# Nanobody variants against a dienelactone hydrolase domain-containing protein

The target was a dienelactone hydrolase domain-containing protein from Loigolactobacillus.

Target sequence, possibly a single domain: MYVGYFDSFYDLPQLNKHLRCHWRAYYPAKKVGIKAPIAAGKFPLILTLNLPADCGQILAAAGNIVCQLQFPQRHATTPNDYPQWLAEHPRLVAANKQAVKQSLLVIEQLLSPHQINSAPLQAHIRPQQVGACGYGFGGSVALELLRRSHLIMAASGATSYLASQKWASPCEQPQLLIQSPAKPGLSPIFKRARKRAYLYTTPQLTPAKLTTLSRSFFAASFAHQPFDFAQLF

Starting nanobody, numbered sequentially rather than by an antibody scheme: QVQLAESGGGLVQPGGSLRLSCSASGGTFRIFEMGWYRQAPGKQRELVASIFIFLRPKTNYADSVKGRFTISRDNVEKRVYLEMNNLKPEDTAVYYCNADDFAGDYWGQGTQVTVSS

Computed backbone of the complex, before any changes:
């Protein structure tokens, strides 16, 4: 599919009186380019978190509306004992929760028929098919989004941690967990999953690898079908 | 500024029941999440139960209290309840109400729950 894009923003005074959240849309379009007319029909919404532009374009070419958010980079050690690790990283946990709050408000605005900056996309979003896809700190945010709201139907994250007090919470929605063998901080998360959790460990933990796997993962998840790793290798 | 008031703590025998209540007052219009945490002496504060309110609500329980404790809310009065049944000595702790709106994270002063013969 051709891909259009544009930049926009929401004012989010609920979080901070002066907060203006900038975001970029990538979407299936009638032609390539900035502000190109959106293609006919309705599409799933995928929120991308700390992913580069080419990842958003790939997901949009696959038939999704993409809302791209970027958060400040956050570095941390790899958890092996989550309760102790979370107690040692209170600023990261707070930052993760703030990014989750911001992301949920962005989704609320995208789905609102009354938000002028959502008007190009709102009628083309399938509100029952919302996913989150994140890398690094953005991966931790995507995985917490899934745990906090049933609005998020599926999430994928390529990261070494989940900086959330909800780390141990059972999760019924599909999740794709991608980690490196040197930093296996998502293994305790996978161990607690009840159903439709997928763990992929790769020495090449990159945004490109996340995007390749996530494209197929979201297609399967939005169709209520199991995700099949074996078909991708 | 949001203020939280807990009530319903006390001394109870093993196997007994208590109902904790927490009300939110002050300036917040949109609660993101409410819940209960507990802290026993010498231990870290831990989640007991929470109710996530934004968009599509979701409840969450610690494994140690599932099937015994129930969180609920009163949508009209910005109040949350914790019904605690089949109480055990290990449930002895100070129980803190927590509310999180989009503007901030707020804690109550705590209420003591003691489960002992």

All structures and binding effects described here were computed, not measured.

## Loop contacts with the target helices

For p.Pro57Ile (CDR2) with p.Phe102Leu (CDR3), the model expected binding to fall far below that of the starting design. Binder Pro57 had only grazed target His150, whereas Phe102 had rested against target Gln14, Leu15, Lys101 and Leu105. The variant could not be placed reliably. Leucine may cover that patch less well than a ring, although the edits were not separated.

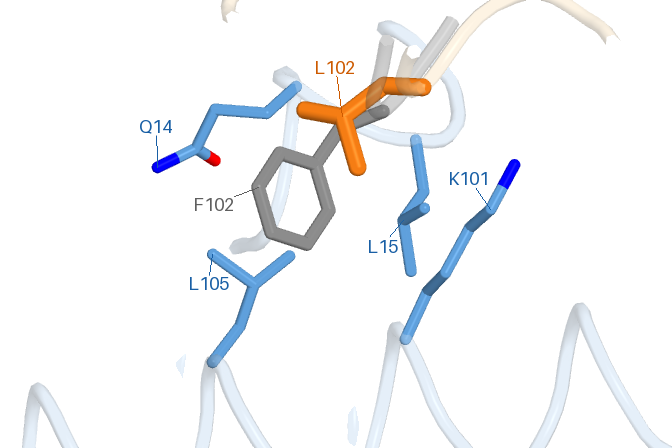
The p.Phe102Leu edit beside target Gln14, Leu15, Lys101 and Leu105, with the old side chain gray, the new one orange and target residues blue. Throughout, dashed lines are the polar contacts of just the one model drawn; the discussion ignores those that don't recur across predictions.

Under p.Arg30Ser (CDR1) and p.Phe52Val (CDR2), predicted binding improved, and this variant became the current lead. Serine gave up the salt bridge from binder Arg30 to target Glu108. Phe52 had touched target Leu104, Arg148 and Ser149, of which valine kept only Arg148. Elsewhere, binder Phe32 and Glu33 reached target Lys97 and binder Leu55 met target Leu104, while hydrogen bonds to target Arg147 and Lys101 were lost. Smaller side chains may have let their neighbors settle closer.

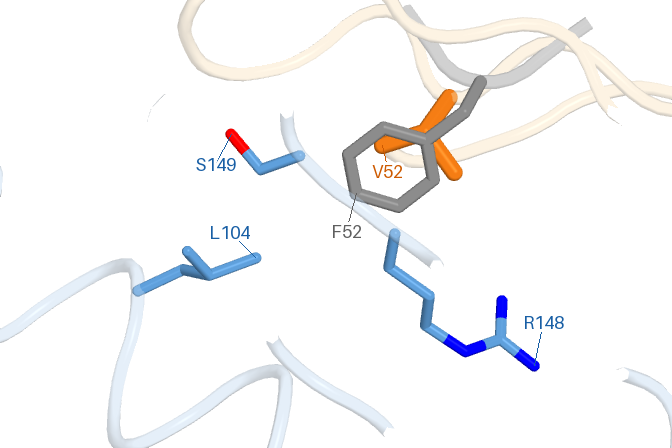
The p.Phe52Val edit beside target Leu104, Arg148 and Ser149.

Against the current lead, the CDR1 pair p.Phe29Ile and p.Phe32Ile was predicted to lose heavily on binding. Binder Phe29 had touched target Gln14, and Phe32 had lain against target Lys97, Lys101, Leu104 and Arg148. No dependable complex emerged. A flat ring suits the long hydrocarbon stems of lysine and arginine, which a branched isoleucine at position 32 might cover poorly.

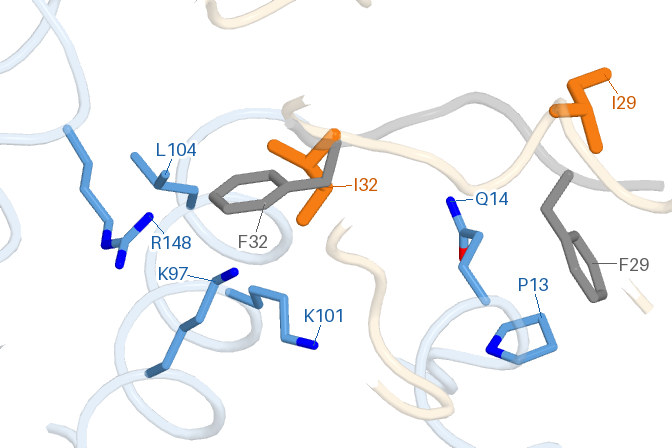
The p.Phe32Ile and p.Phe29Ile edits on the earlier design's pose, near target Gln14, Lys97, Lys101, Leu104 and Arg148.

For p.Phe29Leu (CDR1) with p.Ala103Pro (CDR3), the model expected a sharp fall in binding. Binder Phe29 had met target Gln14, and Ala103 had brushed Gln14 and Leu15, but neither replacement held a lasting contact. The nanobody shifted, bringing its Phe32 to target Val100 and its Phe54 to target Leu15 and Lys101. Binder Glu33 lost its salt bridge to target Lys97, and Phe54 and Leu55 left target Glu108. Proline may have distorted CDR3.

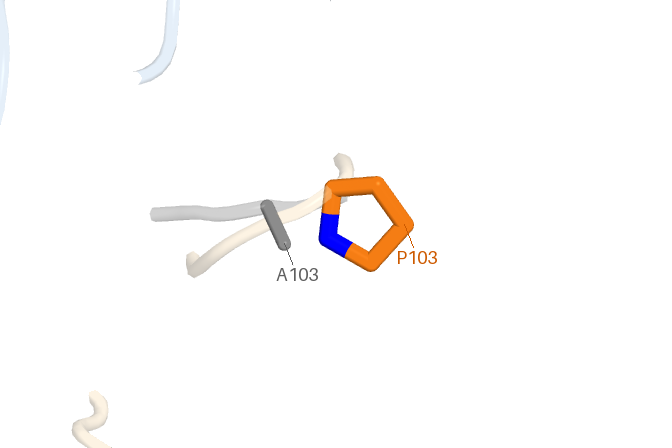
The p.Ala103Pro edit with the old binder laid onto the new pose and no target residue close enough to draw.

Under the CDR3 edits p.Asp100Ser and p.Asp105Glu, predicted binding was severely impaired. Binder Asp100 had formed salt bridges with target Lys97 and Lys101, and binder Asp105 with Lys97. The variant's position was unresolved. Serine removed a charge facing these helical lysines, a plausible cost, while glutamate kept its charge but on a longer arm.

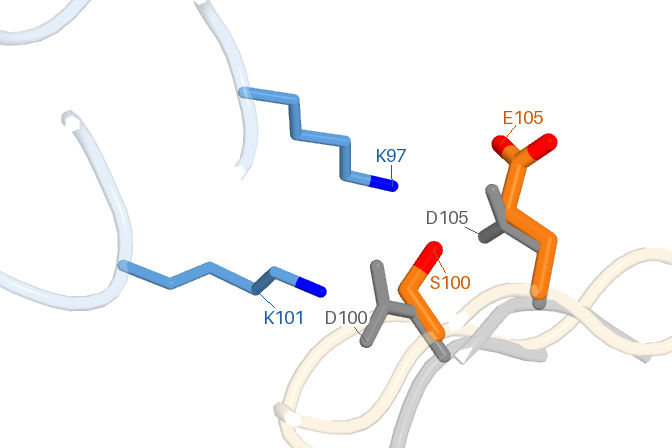
The p.Asp100Ser and p.Asp105Glu edits on the earlier design's pose, beside target Lys97 and Lys101.

## CDR2 and CDR3 around target His150 and Gln14

Against the current lead, p.Leu55Tyr with p.Pro57Lys, both in CDR2, was expected to bind far less well. Binder Leu55 had nestled among target Leu104, Glu108 and Leu151, while Pro57 lay at the edge of target His150. No trustworthy arrangement was found. Tyrosine may have been too bulky for this largely nonpolar spot, or the loop may have needed proline's rigidity.

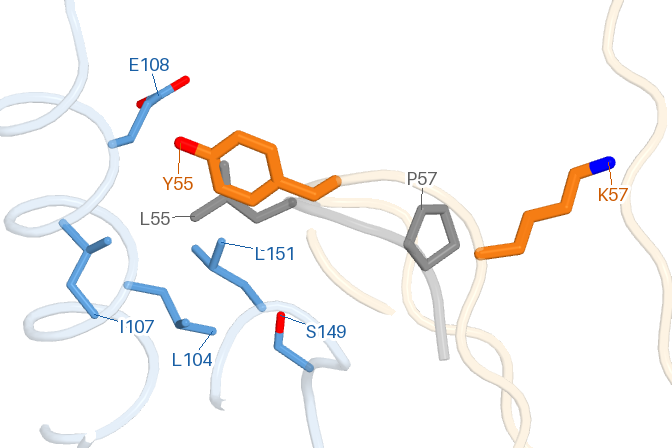
The p.Leu55Tyr and p.Pro57Lys edits on the earlier design's pose, near target Leu104, Ile107, Glu108 and Leu151.

For p.Ala103Pro with p.Gly104Arg, both in CDR3, the model expected binding to drop steeply. Binder Ala103 had only skimmed target Gln14 and Leu15, and Gly104 had no stable partner, so lost contacts hardly explained why the variant failed to dock convincingly. Adding proline and removing glycine both restrict the backbone, possibly disturbing the adjacent binder Phe102.

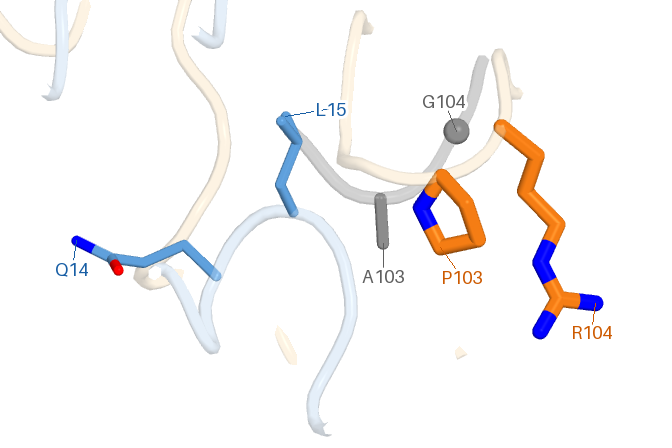
The p.Ala103Pro and p.Gly104Arg edits on the earlier design's pose, near target Gln14 and Leu15.

Under p.Ser50Leu and p.Arg56Lys in CDR2, predicted binding was greatly weakened. Lysine kept the contacts of binder Arg56, a hydrogen bond to target Gln128 and packing against His150 and Leu151. Leucine, however, replaced the hydrogen bond from binder Ser50 to target Lys166 with a glancing touch. Binder Glu33 and Asn60 also lost their contacts with Lys166, and Asn60 its bond to the target Arg147 backbone. This suggested that a bulky nonpolar group had disrupted the polar network around Lys166.

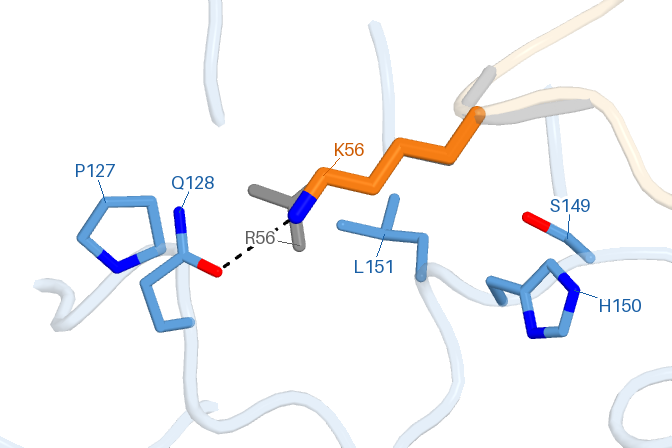
The p.Arg56Lys edit beside target Gln128, His150 and Leu151.

Against the current lead, p.Phe102Leu (CDR3) with the CDR2 reversion p.Val52Phe was predicted to lose by a wide margin. Binder Val52 had touched target Arg148, and Phe102 had covered target Gln14, Leu15, Lys101 and Leu105, with a backbone hydrogen bond to Lys101. The binding mode became uncertain. Since the starting design had docked with Phe52, this second setback with Leu102 pointed toward a need for the ring at position 102.

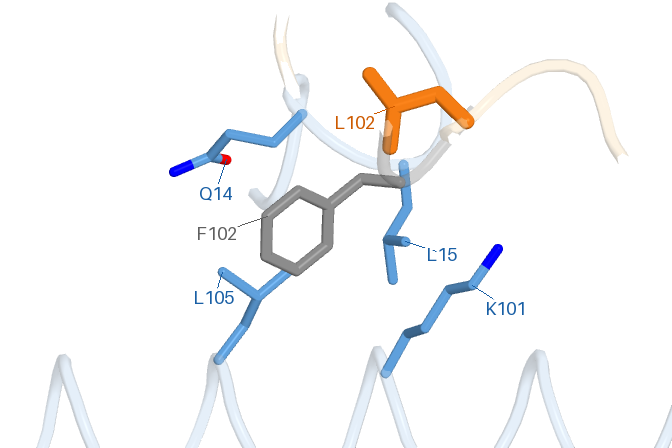
The p.Phe102Leu edit beside target Gln14, Leu15, Lys101 and Leu105.

## CDR2 at the target's Leu146 to His150 segment

For the CDR2 pair p.Pro57Asn and p.Lys58Tyr, the model expected binding to fall markedly. Binder Pro57 had made only light contact with target His150. Lys58 had run along target Arg147, Arg148, Ser149 and His150, hydrogen bonding to the Leu146 backbone and to Gln173. The variant had no well-defined placement. A rigid tyrosine probably could not reproduce both the slender stem and the terminal amine.

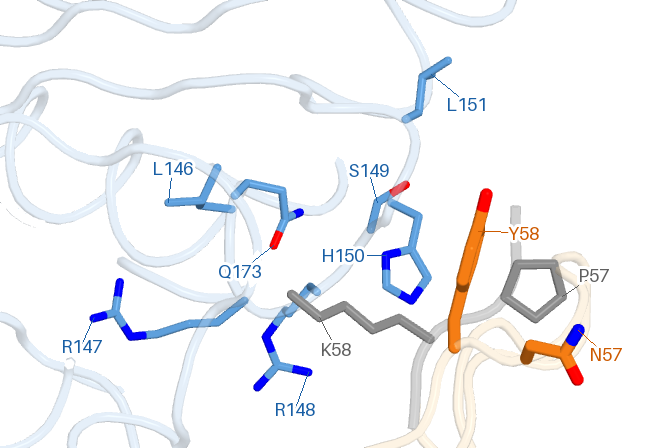
The p.Lys58Tyr and p.Pro57Asn edits on the earlier design's pose, beside target Leu146 through Leu151 and Gln173.

Under p.Val52Phe and p.Lys58Arg, predicted binding was strongly impaired. The modelled complex was too uncertain to show whether binder position 52 still met target Arg148, or position 58 still bonded to target Leu146 and Gln173. Retaining the positive charge did not suffice in this pairing. Arginine's broad tip may fit the site poorly, though the restored phenylalanine could also have contributed.

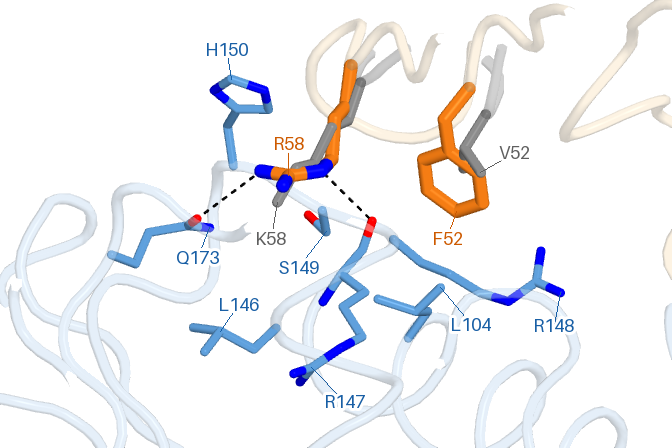
The p.Lys58Arg and p.Val52Phe edits near target Leu104, Leu146 through His150, and Gln173.

## Interface edges and their neighbors

Against the current lead, p.Phe29Tyr (CDR1) with p.Arg56Gly (CDR2) was predicted to win on binding, and both edits were carried forward. Tyrosine extended the binder's contact from target Gln14 to Pro13 as well. Glycine traded arginine's contacts with target Gln128, His150 and Leu151 for a hydrogen bond between its own backbone and that of His150. Binder Asp105 lost its salt bridge to target Lys97. The wider ring contact, a closer backbone approach, or both may have outweighed these losses.

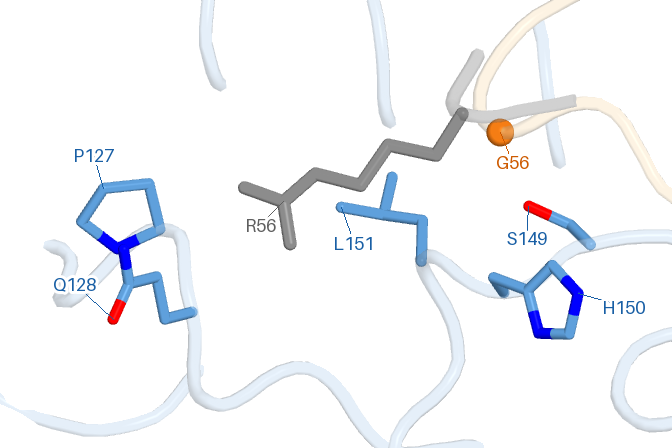
The p.Arg56Gly edit beside target Gln128, His150 and Leu151.

For p.Tyr29Arg (CDR1) with p.Ala103Leu (CDR3), the model expected binding to rise, making this variant the current lead. Binder Tyr29 had lain against target Pro13 and Gln14, whereas arginine merely brushed Gln14. Ala103 had formed a backbone hydrogen bond with target Gln14, and leucine instead leaned on target Leu15. This nonpolar pairing offered the likelier explanation, although it was not tested alone.

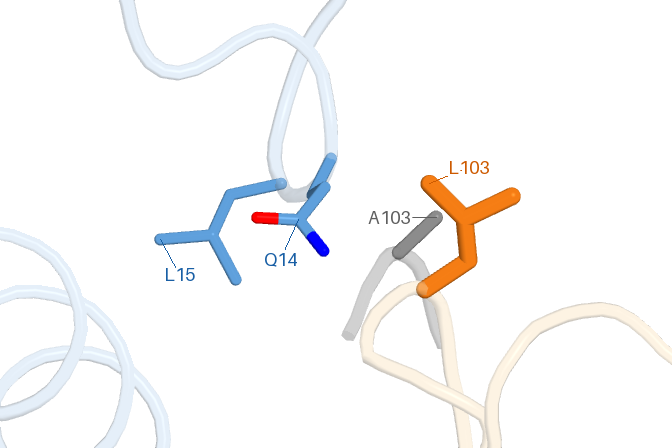
The p.Ala103Leu edit beside target Gln14 and Leu15.

Under p.Phe32Asn (CDR1) and p.Gly56Ser (CDR2), predicted binding deteriorated sharply. Binder Phe32 had spanned target Lys97, Lys101, Leu104 and Arg148, and Gly56 had bonded to the target His150 backbone. No credible docking remained. Like isoleucine earlier, asparagine lacked the broad aromatic face that position 32 seemed to need, and serine may also have hindered the close backbone approach.

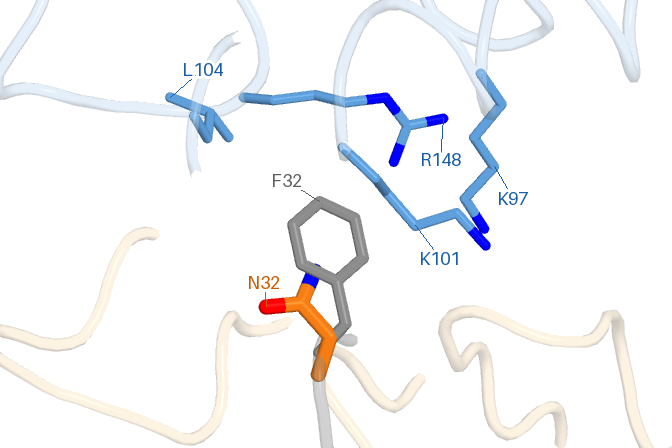
The p.Phe32Asn edit on the earlier design's pose, beside target Lys97, Lys101, Leu104 and Arg148.

Against the current lead, p.Val52Phe with p.Lys58Gly was expected to bind much more weakly. Binder Val52 had rested on target Arg148, and Lys58 had engaged target Leu146 through His150 and Gln173. The nanobody's location could not be established. Glycine removed the whole lysine side chain, so this result, like those with tyrosine and arginine, was consistent with a specific need for lysine.

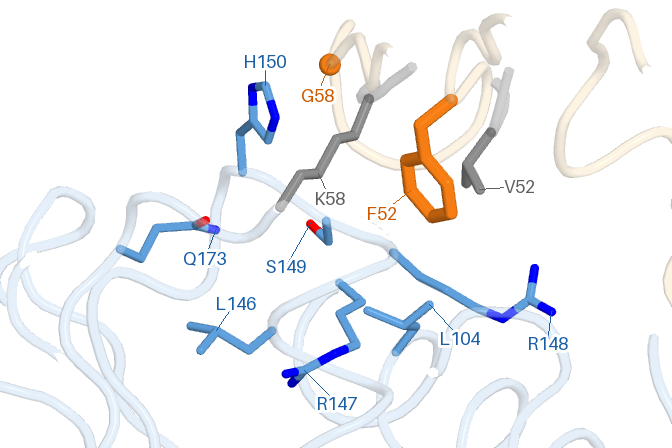
The p.Lys58Gly and p.Val52Phe edits near target Leu104, Leu146 through His150, and Gln173.

For p.Val52Thr (CDR2) with p.Asp100Asn (CDR3), the model expected a large fall in binding. Binder Val52 had contacted target Arg148, and Asp100 had formed salt bridges with target Lys97 and Lys101. Although both edits nearly preserved shape, no reliable complex resulted. Together with the serine variant, this suggested that charge mattered at position 100, though threonine's added polarity may also have been costly.

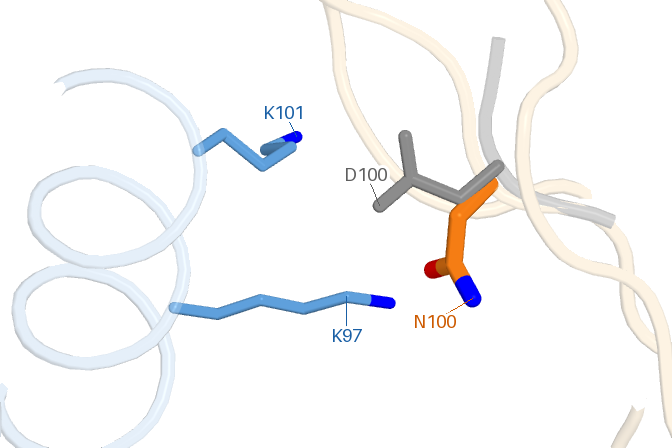
The p.Asp100Asn edit on the earlier design's pose, beside target Lys97 and Lys101.

## The overall interface

The best design carried p.Phe29Arg, p.Arg30Ser, p.Phe52Val, p.Arg56Gly and p.Ala103Leu. It was predicted to bind far better than the starting nanobody, with a confidently modelled interface.

Final sequence: QVQLAESGGGLVQPGGSLRLSCSASGGTRSIFEMGWYRQAPGKQRELVASIVIFLGPKTNYADSVKGRFTISRDNVEKRVYLEMNNLKPEDTAVYYCNADDFLGDYWGQGTQVTVSS

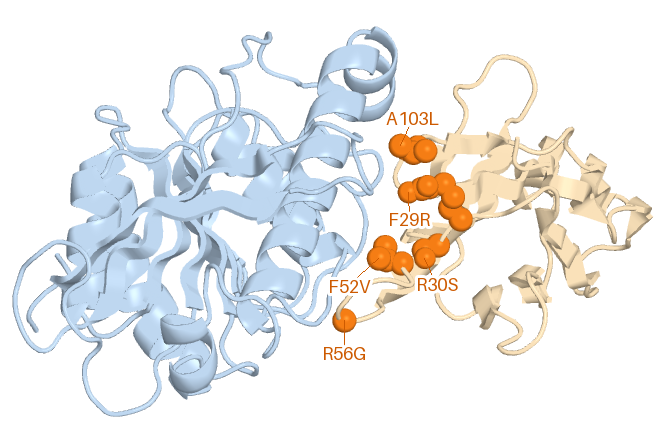
The whole final complex, with the target pale blue, the binder pale orange and side chains that differ from the start as orange spheres.

The predictions favored a binder that met the target's basic residues with both acids and rings. Binder Glu33, Asp100 and Asp105 paired with target Lys97, with Glu33 also reaching Arg148 and Lys166, and Asp100 reaching Lys101. Aromatic Phe32 and Phe102 covered lysine stems and nearby leucines, while Phe54, Leu55 and Leu103 extended the nonpolar contact. In CDR2, the favored residues were a small polar Ser50 facing target Lys166, a compact Val52, Gly56 against the target His150 backbone, and Lys58 bonding to target Leu146 and Gln173. Position 29 did not require a ring.

The predictions disfavored variants that removed the rings at binder positions 32 or 102, neutralized Asp100, replaced Pro57 or Lys58, enlarged Ser50 or Leu55, or placed proline at 103. Because every variant combined two edits, these preferences for individual positions remained inferences.